Scientist: How does a binder cover exposed leucines and tryptophans while accommodating the charged side chains beside them? That is the problem at this site on a VapC45 PIN like domain-containing protein.

The target sequence is: MRFLFDANLPPDLAHAIRELCTSEPGVDEVIHLSDKFPRSTPDLAWIPALGQGWYIISIDKFAKSRGQEREALRREGHTVYVLDPQWSKHPFWLKSSRLVLWWPQVLEHARLTAGGGFRIPWQHTSSKKFQGL

The starting minibinder, 67 residues long, is: MEEYLQIKRAHRVFGEQMGKLAHIAKHSKDPNVRVMSAGLYKHFKAFKAELKPEVKELKKEVERALQ

Modelled complex:
């Protein structure tokens, strides 16, 4: 599995999660968008250039099921996890640590999933299911 | 009972993630990742401490139900 954190998430968080995944089976890459593309690269440019079958972690983006960007993600066979709007109400460290809390469940879901869009809720549960976008 | 087991599993996952974060904060070759992981560890520890009383209360409820 190959994971990309979009431009609205911190690079240092993506890289910390990459190191968390060092011992995780089946995790081949964890990158931030800026690792492969200039920060200003439009979504419609990097999505087809990334390669197929990636897992995208996003905040405040790609929630519209019929948007051009969602169509591009779908065309390339990408799976997207979108942090729901509640996440934007919270400070940086609280959001970042909450994502680390969710991360093992995101991995478990991703291992069984190829394509589609899913919402990560703010309130943590032990659920193995994510609501579809 | 299911709720208790789910919360207990979540609490164990907290401990595992904290251990990894502490290791990364100490040993990562990227100084920015060391700082990030230390901050994550600190906030994760505080959140785990908030959950601990709920786990104890649910454990008591399960033990009473099994008597």
């Amino acid at each position: 599995m190959r994971f990309l954190f979009d431009a609205n998430l911190p690079p240092d968080l993506a890289h910390a999660i990459r190191e968390l995944c060092t011992s995780e089976p089946g995790v081949d890459e964890v990158i931030h968008l800026s690792d492969k593309f200039p920060r200003s690269t439009p979504d419609l440019a990097w999505i087809p250039a990334l390669g197929q079958g990636w897992y995208i972690i996003s905040i405040d983006k790609f929630a519209k099921s019929r948007g051009q960007e969602r169509e591009a993600l779908r065309r390339e066979g990408h799976t997207v996890y979108v942090l729901d709007p509640q996440w934007s109400k919270h400070p940086f460290w609280l959001k970042s640590s909450r994502l680390v809390l969710w991360w093992p469940q995101v991995l478990e879901h991703a291992r069984l999933t190829a394509g589609g869009g899913f919402r990560i809720p703010w309130q943590h549960t032990s659920s193995k299911k994510f609501q579809g976008l | 009972m299911e709720e208790y087991l789910q919360i207990k599993r979540a609490h164990r996952v907290f401990g595992e993630q904290m251990g990894k974060l502490a290791h990364i904060a100490k040993h990562s070759k990227d100084p920015n990742v060391r700082v990030m992981s230390a901050g994550l560890y600190k906030h994760f520890k505080a959140f785990k401490a908030e959950l601990k009383p709920e786990v104890k209360e649910l454990k008591k409820e399960v033990e009473r139900a099994l008597q």

Colleague: Every structure here, and every gain, loss or tie, is a computational estimate rather than a measurement.

Scientist: Each step changes the running best, initially the starting binder. Does L40V undermine what it already does well?

Colleague: Yes, the prediction is far worse. Binder Leu40, in helix 2, nestles against target Leu13, Ser96, Ser97 and Val100. With valine, no reliable binding arrangement emerges. Its shorter, beta-branched side chain probably cannot fill that space, so leucine stays.

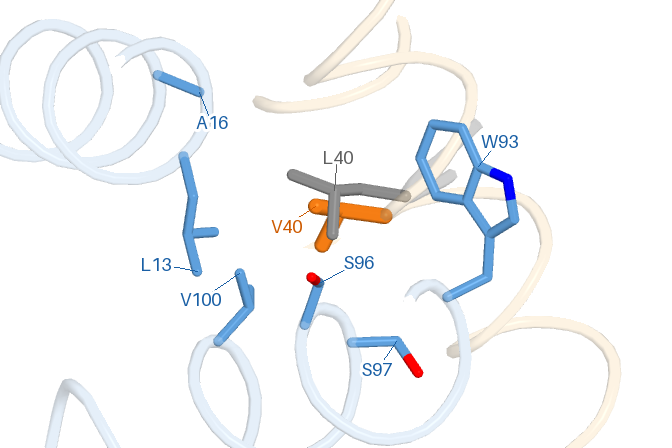
L40V overlaid on the earlier pose, with the old side chain gray, the new one orange, and target residues including Leu13, Ser96, Ser97 and Val100 blue. These views use one predicted model apiece and draw its polar contacts as dashes; a bond that most other predictions lack is treated as absent in the text.

Scientist: Does L51I compromise binding relative to the running best?

Colleague: No, it is predicted to match it. Neither side chain at this helix 2 position keeps in touch with the target, which may explain the tie. Leucine stays.

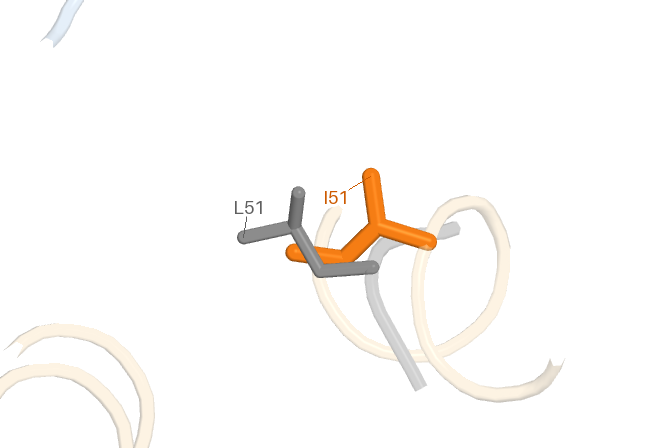
L51I, with no target residue near enough to draw.

Scientist: Does F47L weaken binding?

Colleague: No, it strengthens predicted binding. Binder Phe47, in helix 2, only grazes target Arg98, whereas leucine settles against both Ser97 and Arg98. Its shape may fit there more easily. The swap is carried forward.

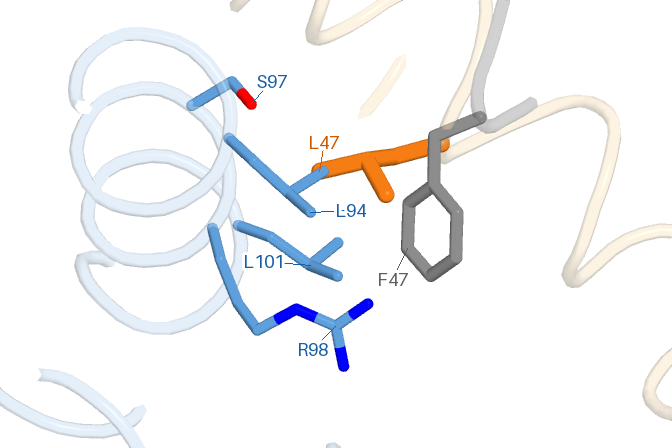
F47L beside target Leu94, Ser97, Arg98 and Leu101.

Scientist: What does K20E do to binding?

Colleague: It sharply weakens modelled binding. Binder Lys20, in helix 1, lies against target Leu20, hydrogen-bonds to Ser23 and forms a salt bridge with Glu24. The glutamate variant cannot be placed with confidence, plausibly because target Glu24 repels it. Lysine stays.

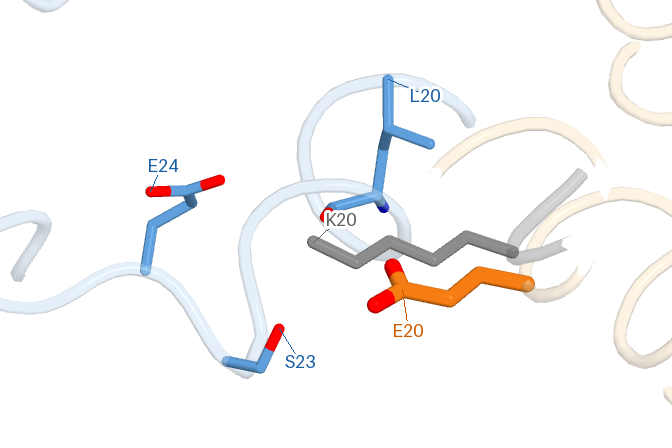
K20E overlaid on the earlier pose, with target Leu20, Ser23 and Glu24.

Scientist: Does L47Y undermine the running best?

Colleague: No, it keeps pace in the prediction. Tyrosine gives up leucine's packing against target Ser97 and Arg98 and merely brushes Leu101. The contacts don't explain the tie, but an aromatic ring is apparently tolerable here. Leucine is retained.

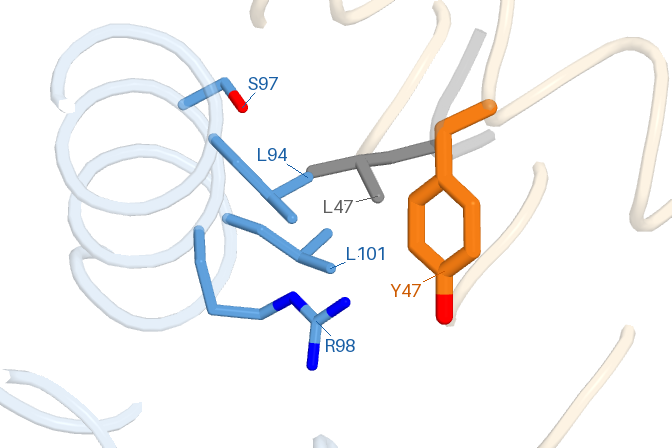
L47Y beside target Leu94, Ser97, Arg98 and Leu101.

Scientist: Does A10M compromise binding?

Colleague: No, it's a predicted improvement. Binder Ala10, in helix 1, has no lasting target contact, while the long, flexible methionine reaches His124 in a target loop. That seems to outweigh binder Gln17 losing its packing against target Pro104. Methionine joins the running best.

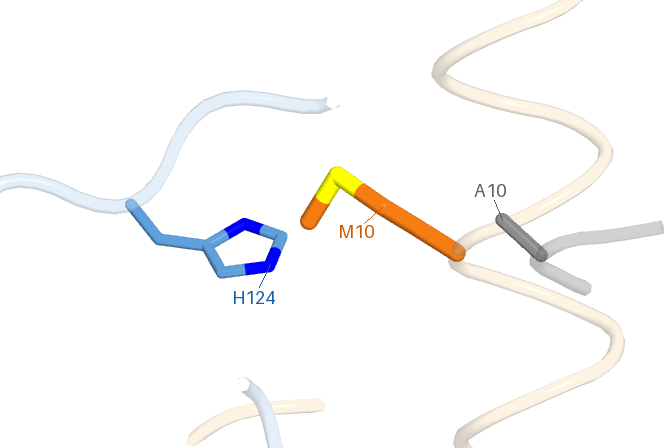
A10M beside target His124.

Scientist: Does Q17F weaken binding?

Colleague: Yes, severely, by the computed estimate. Binder Gln17, in helix 1, rests against target Val100 and hydrogen-bonds to its backbone. Phenylalanine adds bulk and cannot make that bond, either of which could explain why no convincing complex forms. Glutamine stays.

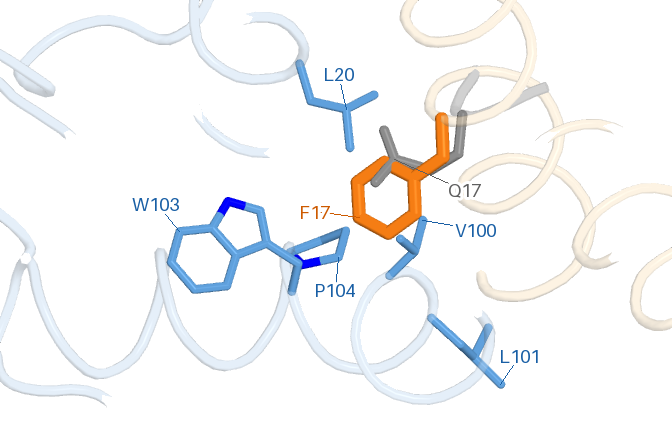
Q17F overlaid on the earlier pose, with target Leu20, Val100, Leu101, Trp103 and Pro104.

Scientist: What do I7A and F44L together do to binding?

Colleague: They are predicted to strengthen it, and both are kept. Binder position 7, in helix 1, has no persistent contact before or after. In helix 2, binder Phe44 touches target Ser97, Val100 and Leu101, while leucine retains only Ser97. Elsewhere, binder Val13 gains target Leu101, and binder Gln6 trades packing against target Ser126 for a hydrogen bond to Lys129. The binder may be settling differently, but neither swap can be credited alone.

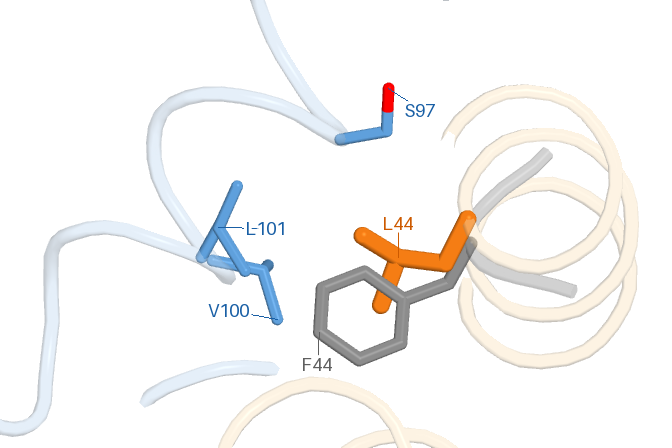
F44L beside target Ser97, Val100 and Leu101.

Scientist: Does G39N undermine what the running best does well?

Colleague: Yes, the predicted loss is large. Binder Gly39, in helix 2, just skims target Trp93. Asparagine presses against that ring, but the recently gained contacts of binder Gln6 and Val13 disappear. A side chain here may push the binder out of position, so glycine stays.

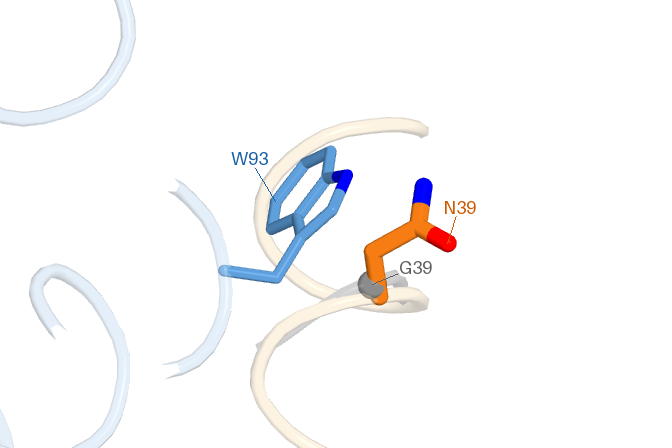
G39N beside target Trp93.

Scientist: Does S28Y compromise binding?

Colleague: Yes, it is expected to compromise it heavily. Ser28, in the binder's loop, hydrogen-bonds to target Glu19. Tyrosine also makes that bond and adds packing, yet binder Met10 loses target His124 and binder Gln6 changes partners. Accommodating the ring perhaps disturbs the far end of the interface. Serine stays.

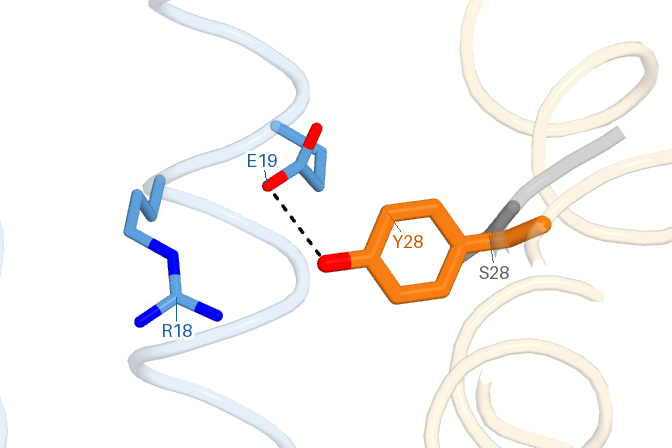
S28Y beside target Arg18 and Glu19.

Scientist: Do H11Y, A46P and L47E together weaken binding?

Colleague: No, modelled binding strengthens, and all three carry forward. Binder Leu47 by now only grazes target Arg98 and Leu101, whereas glutamate forms a salt bridge with Arg98. Binder Leu44 gains target Leu101, though binder Gln6 loses its bond to target Lys129. Binder positions 11 and 46, in helices 1 and 2, make no sustained target contact either way. The charge pairing may help, but proline can bend a helix, and this step doesn't separate the effects.

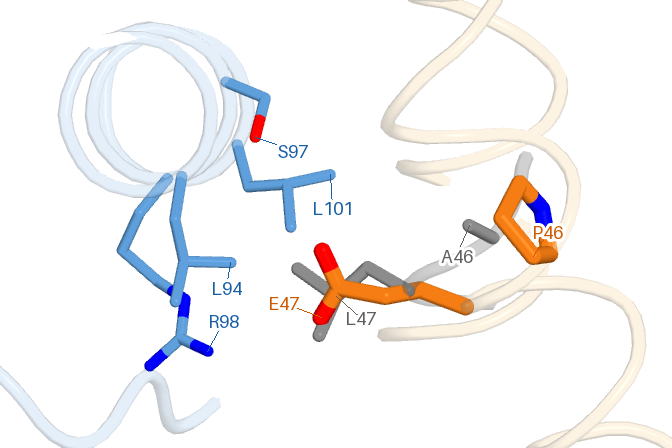
L47E and A46P, with target Leu94, Ser97, Arg98 and Leu101.

Scientist: What does K20N do to binding?

Colleague: Nothing notable; predicted binding holds steady. Asparagine loses the salt bridge to target Glu24 and scarcely reaches target Leu20. The bridge therefore looks dispensable, suggesting that glutamate's problem at this position is its negative charge. Lysine remains.

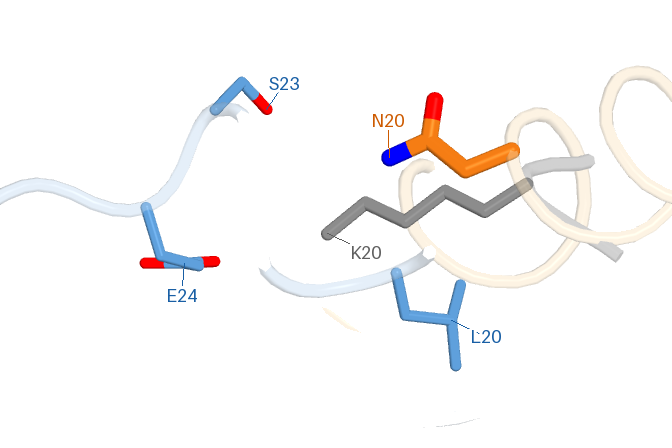
K20N beside target Leu20, Ser23 and Glu24.

Scientist: Do Q6E and N32E undermine the running best?

Colleague: No, the pair is computed to keep pace. In helix 1, binder Gln6 lightly touches target Thr125 and Ser126, while glutamate hydrogen-bonds to the side chain and backbone of Ser126. In helix 2, binder Asn32 brushes target Asp12, and glutamate there puts like charges together. A gain and a penalty may cancel. Neither swap is kept.

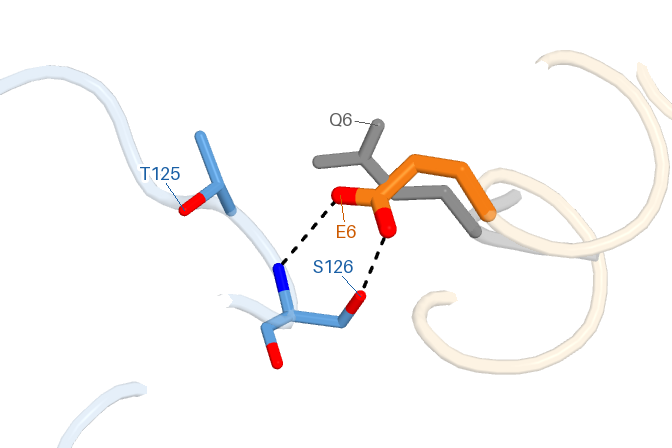
Q6E beside target Thr125 and Ser126.

Scientist: Does F14A weaken binding?

Colleague: No, it is predicted to strengthen it. Binder Phe14, in helix 1, leans on target Leu101, which alanine hardly reaches. However, binder Gln6 now hydrogen-bonds to target Gln105 and the His124 backbone, and rests against Thr125. Removing the ring may let the helix sit more favorably. Alanine enters the running best.

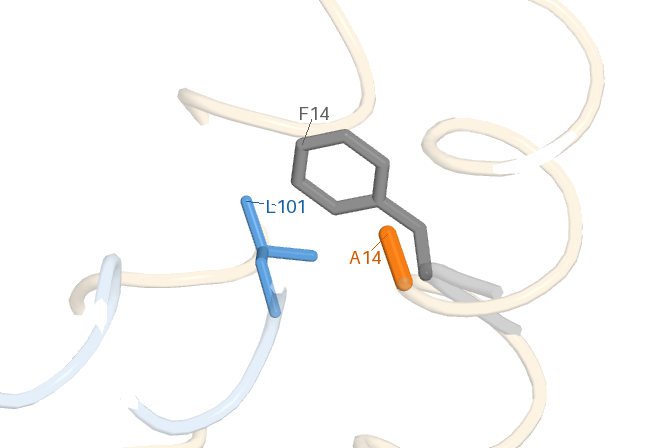
F14A beside target Leu101.

Scientist: Do Q6V and M10Y compromise binding?

Colleague: Yes, predicted binding falls. Tyrosine preserves methionine's packing against target Leu101, Trp102 and His124 and adds a hydrogen bond to Gln105. Valine still touches target Thr125, but gives up glutamine's contact with Trp102 and its hydrogen bonds to Gln105, Lys129 and the His124 backbone. That polar loss is a plausible cause, though the swaps aren't tested apart. Both are dropped.

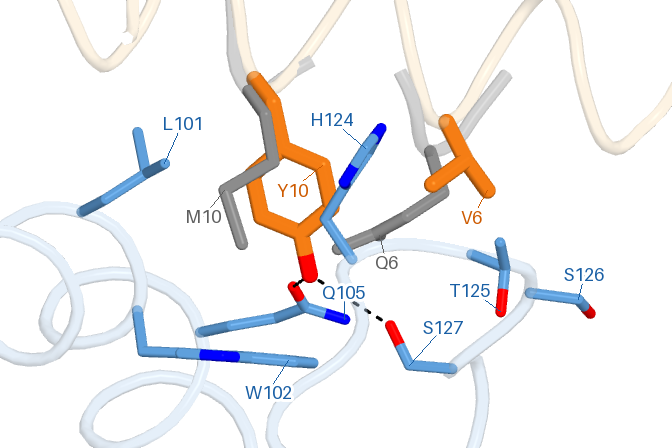
M10Y and Q6V, with target residues including Leu101, Trp102, Gln105, His124 and Thr125.

Scientist: What does K20Y do to binding?

Colleague: Modelled binding holds steady. Tyrosine lies against target Leu20 as lysine does, without the salt bridge to Glu24. Again a neutral residue seems sufficient, and the running best is unchanged.

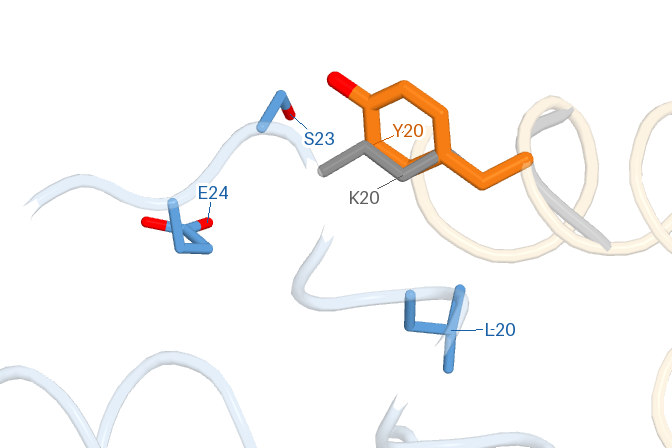
K20Y beside target Leu20, Ser23 and Glu24.

Scientist: Do V13I and E47I undermine the running best?

Colleague: No, they are expected to keep pace. In helix 1, binder Ile13 retains valine's contacts with target Leu101 and Pro104 and adds Gln105. Binder Glu47 lies against target Leu94, hydrogen-bonds to Ser97 and pairs with Arg98, while isoleucine makes only glancing contacts. Binder Gln6 also loses its bond to target Gln105. Either the added packing compensates or those polar contacts matter less than they appear to. Neither swap is kept.

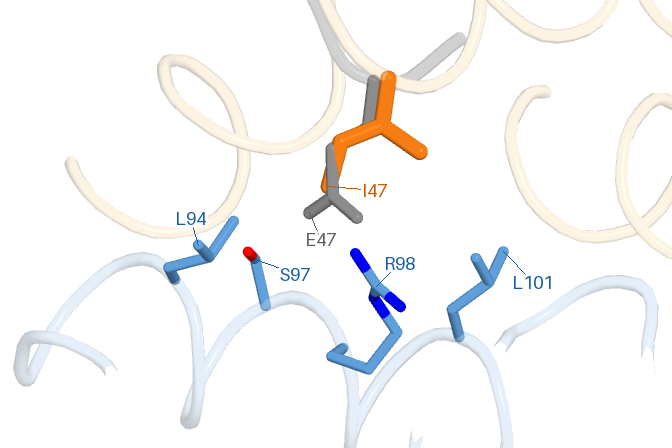
E47I beside target Leu94, Ser97, Arg98 and Leu101.

Scientist: Which design ranks highest overall?

Colleague: The one carrying I7A, A10M, H11Y, F14A, F44L, A46P and F47E relative to the start. It ranks far above the starting binder, and its interface is predicted with confidence.

Its sequence is: MEEYLQAKRMYRVAGEQMGKLAHIAKHSKDPNVRVMSAGLYKHLKPEKAELKPEVKELKKEVERALQ

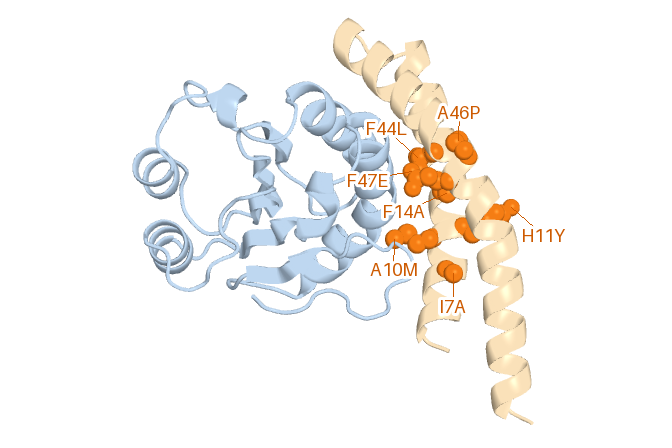
The whole final complex, with the target pale blue, the binder pale orange and side chains that differ from the start as orange spheres.

Scientist: So what does this target want from a binder?

Colleague: The predictions favor a nonpolar core with well-placed polar contacts. Binder Leu40 fills the space by target Leu13, Trp93 and Val100, and binder Gln17 bonds to the target backbone at Val100. Binder Leu21, Ile24, Val33, Met36 and His43 add packing, though no swap tests them. Toward the target's His124 loop, the favored binder has a long side chain such as methionine at position 10 and a hydrogen-bonding one at 6.

Extra bulk often seems unhelpful. On the binder, the predictions prefer alanine at 14, serine at 28 and glycine at 39, and leucine at 44 does well alongside alanine at 7. Position 47 is more permissive: glutamate complements target Arg98, but doesn't look essential.

They argue against shortening binder Leu40 to valine, putting phenylalanine at 17, crowding 28 or 39, or placing a negative charge at 20, opposite target Glu24.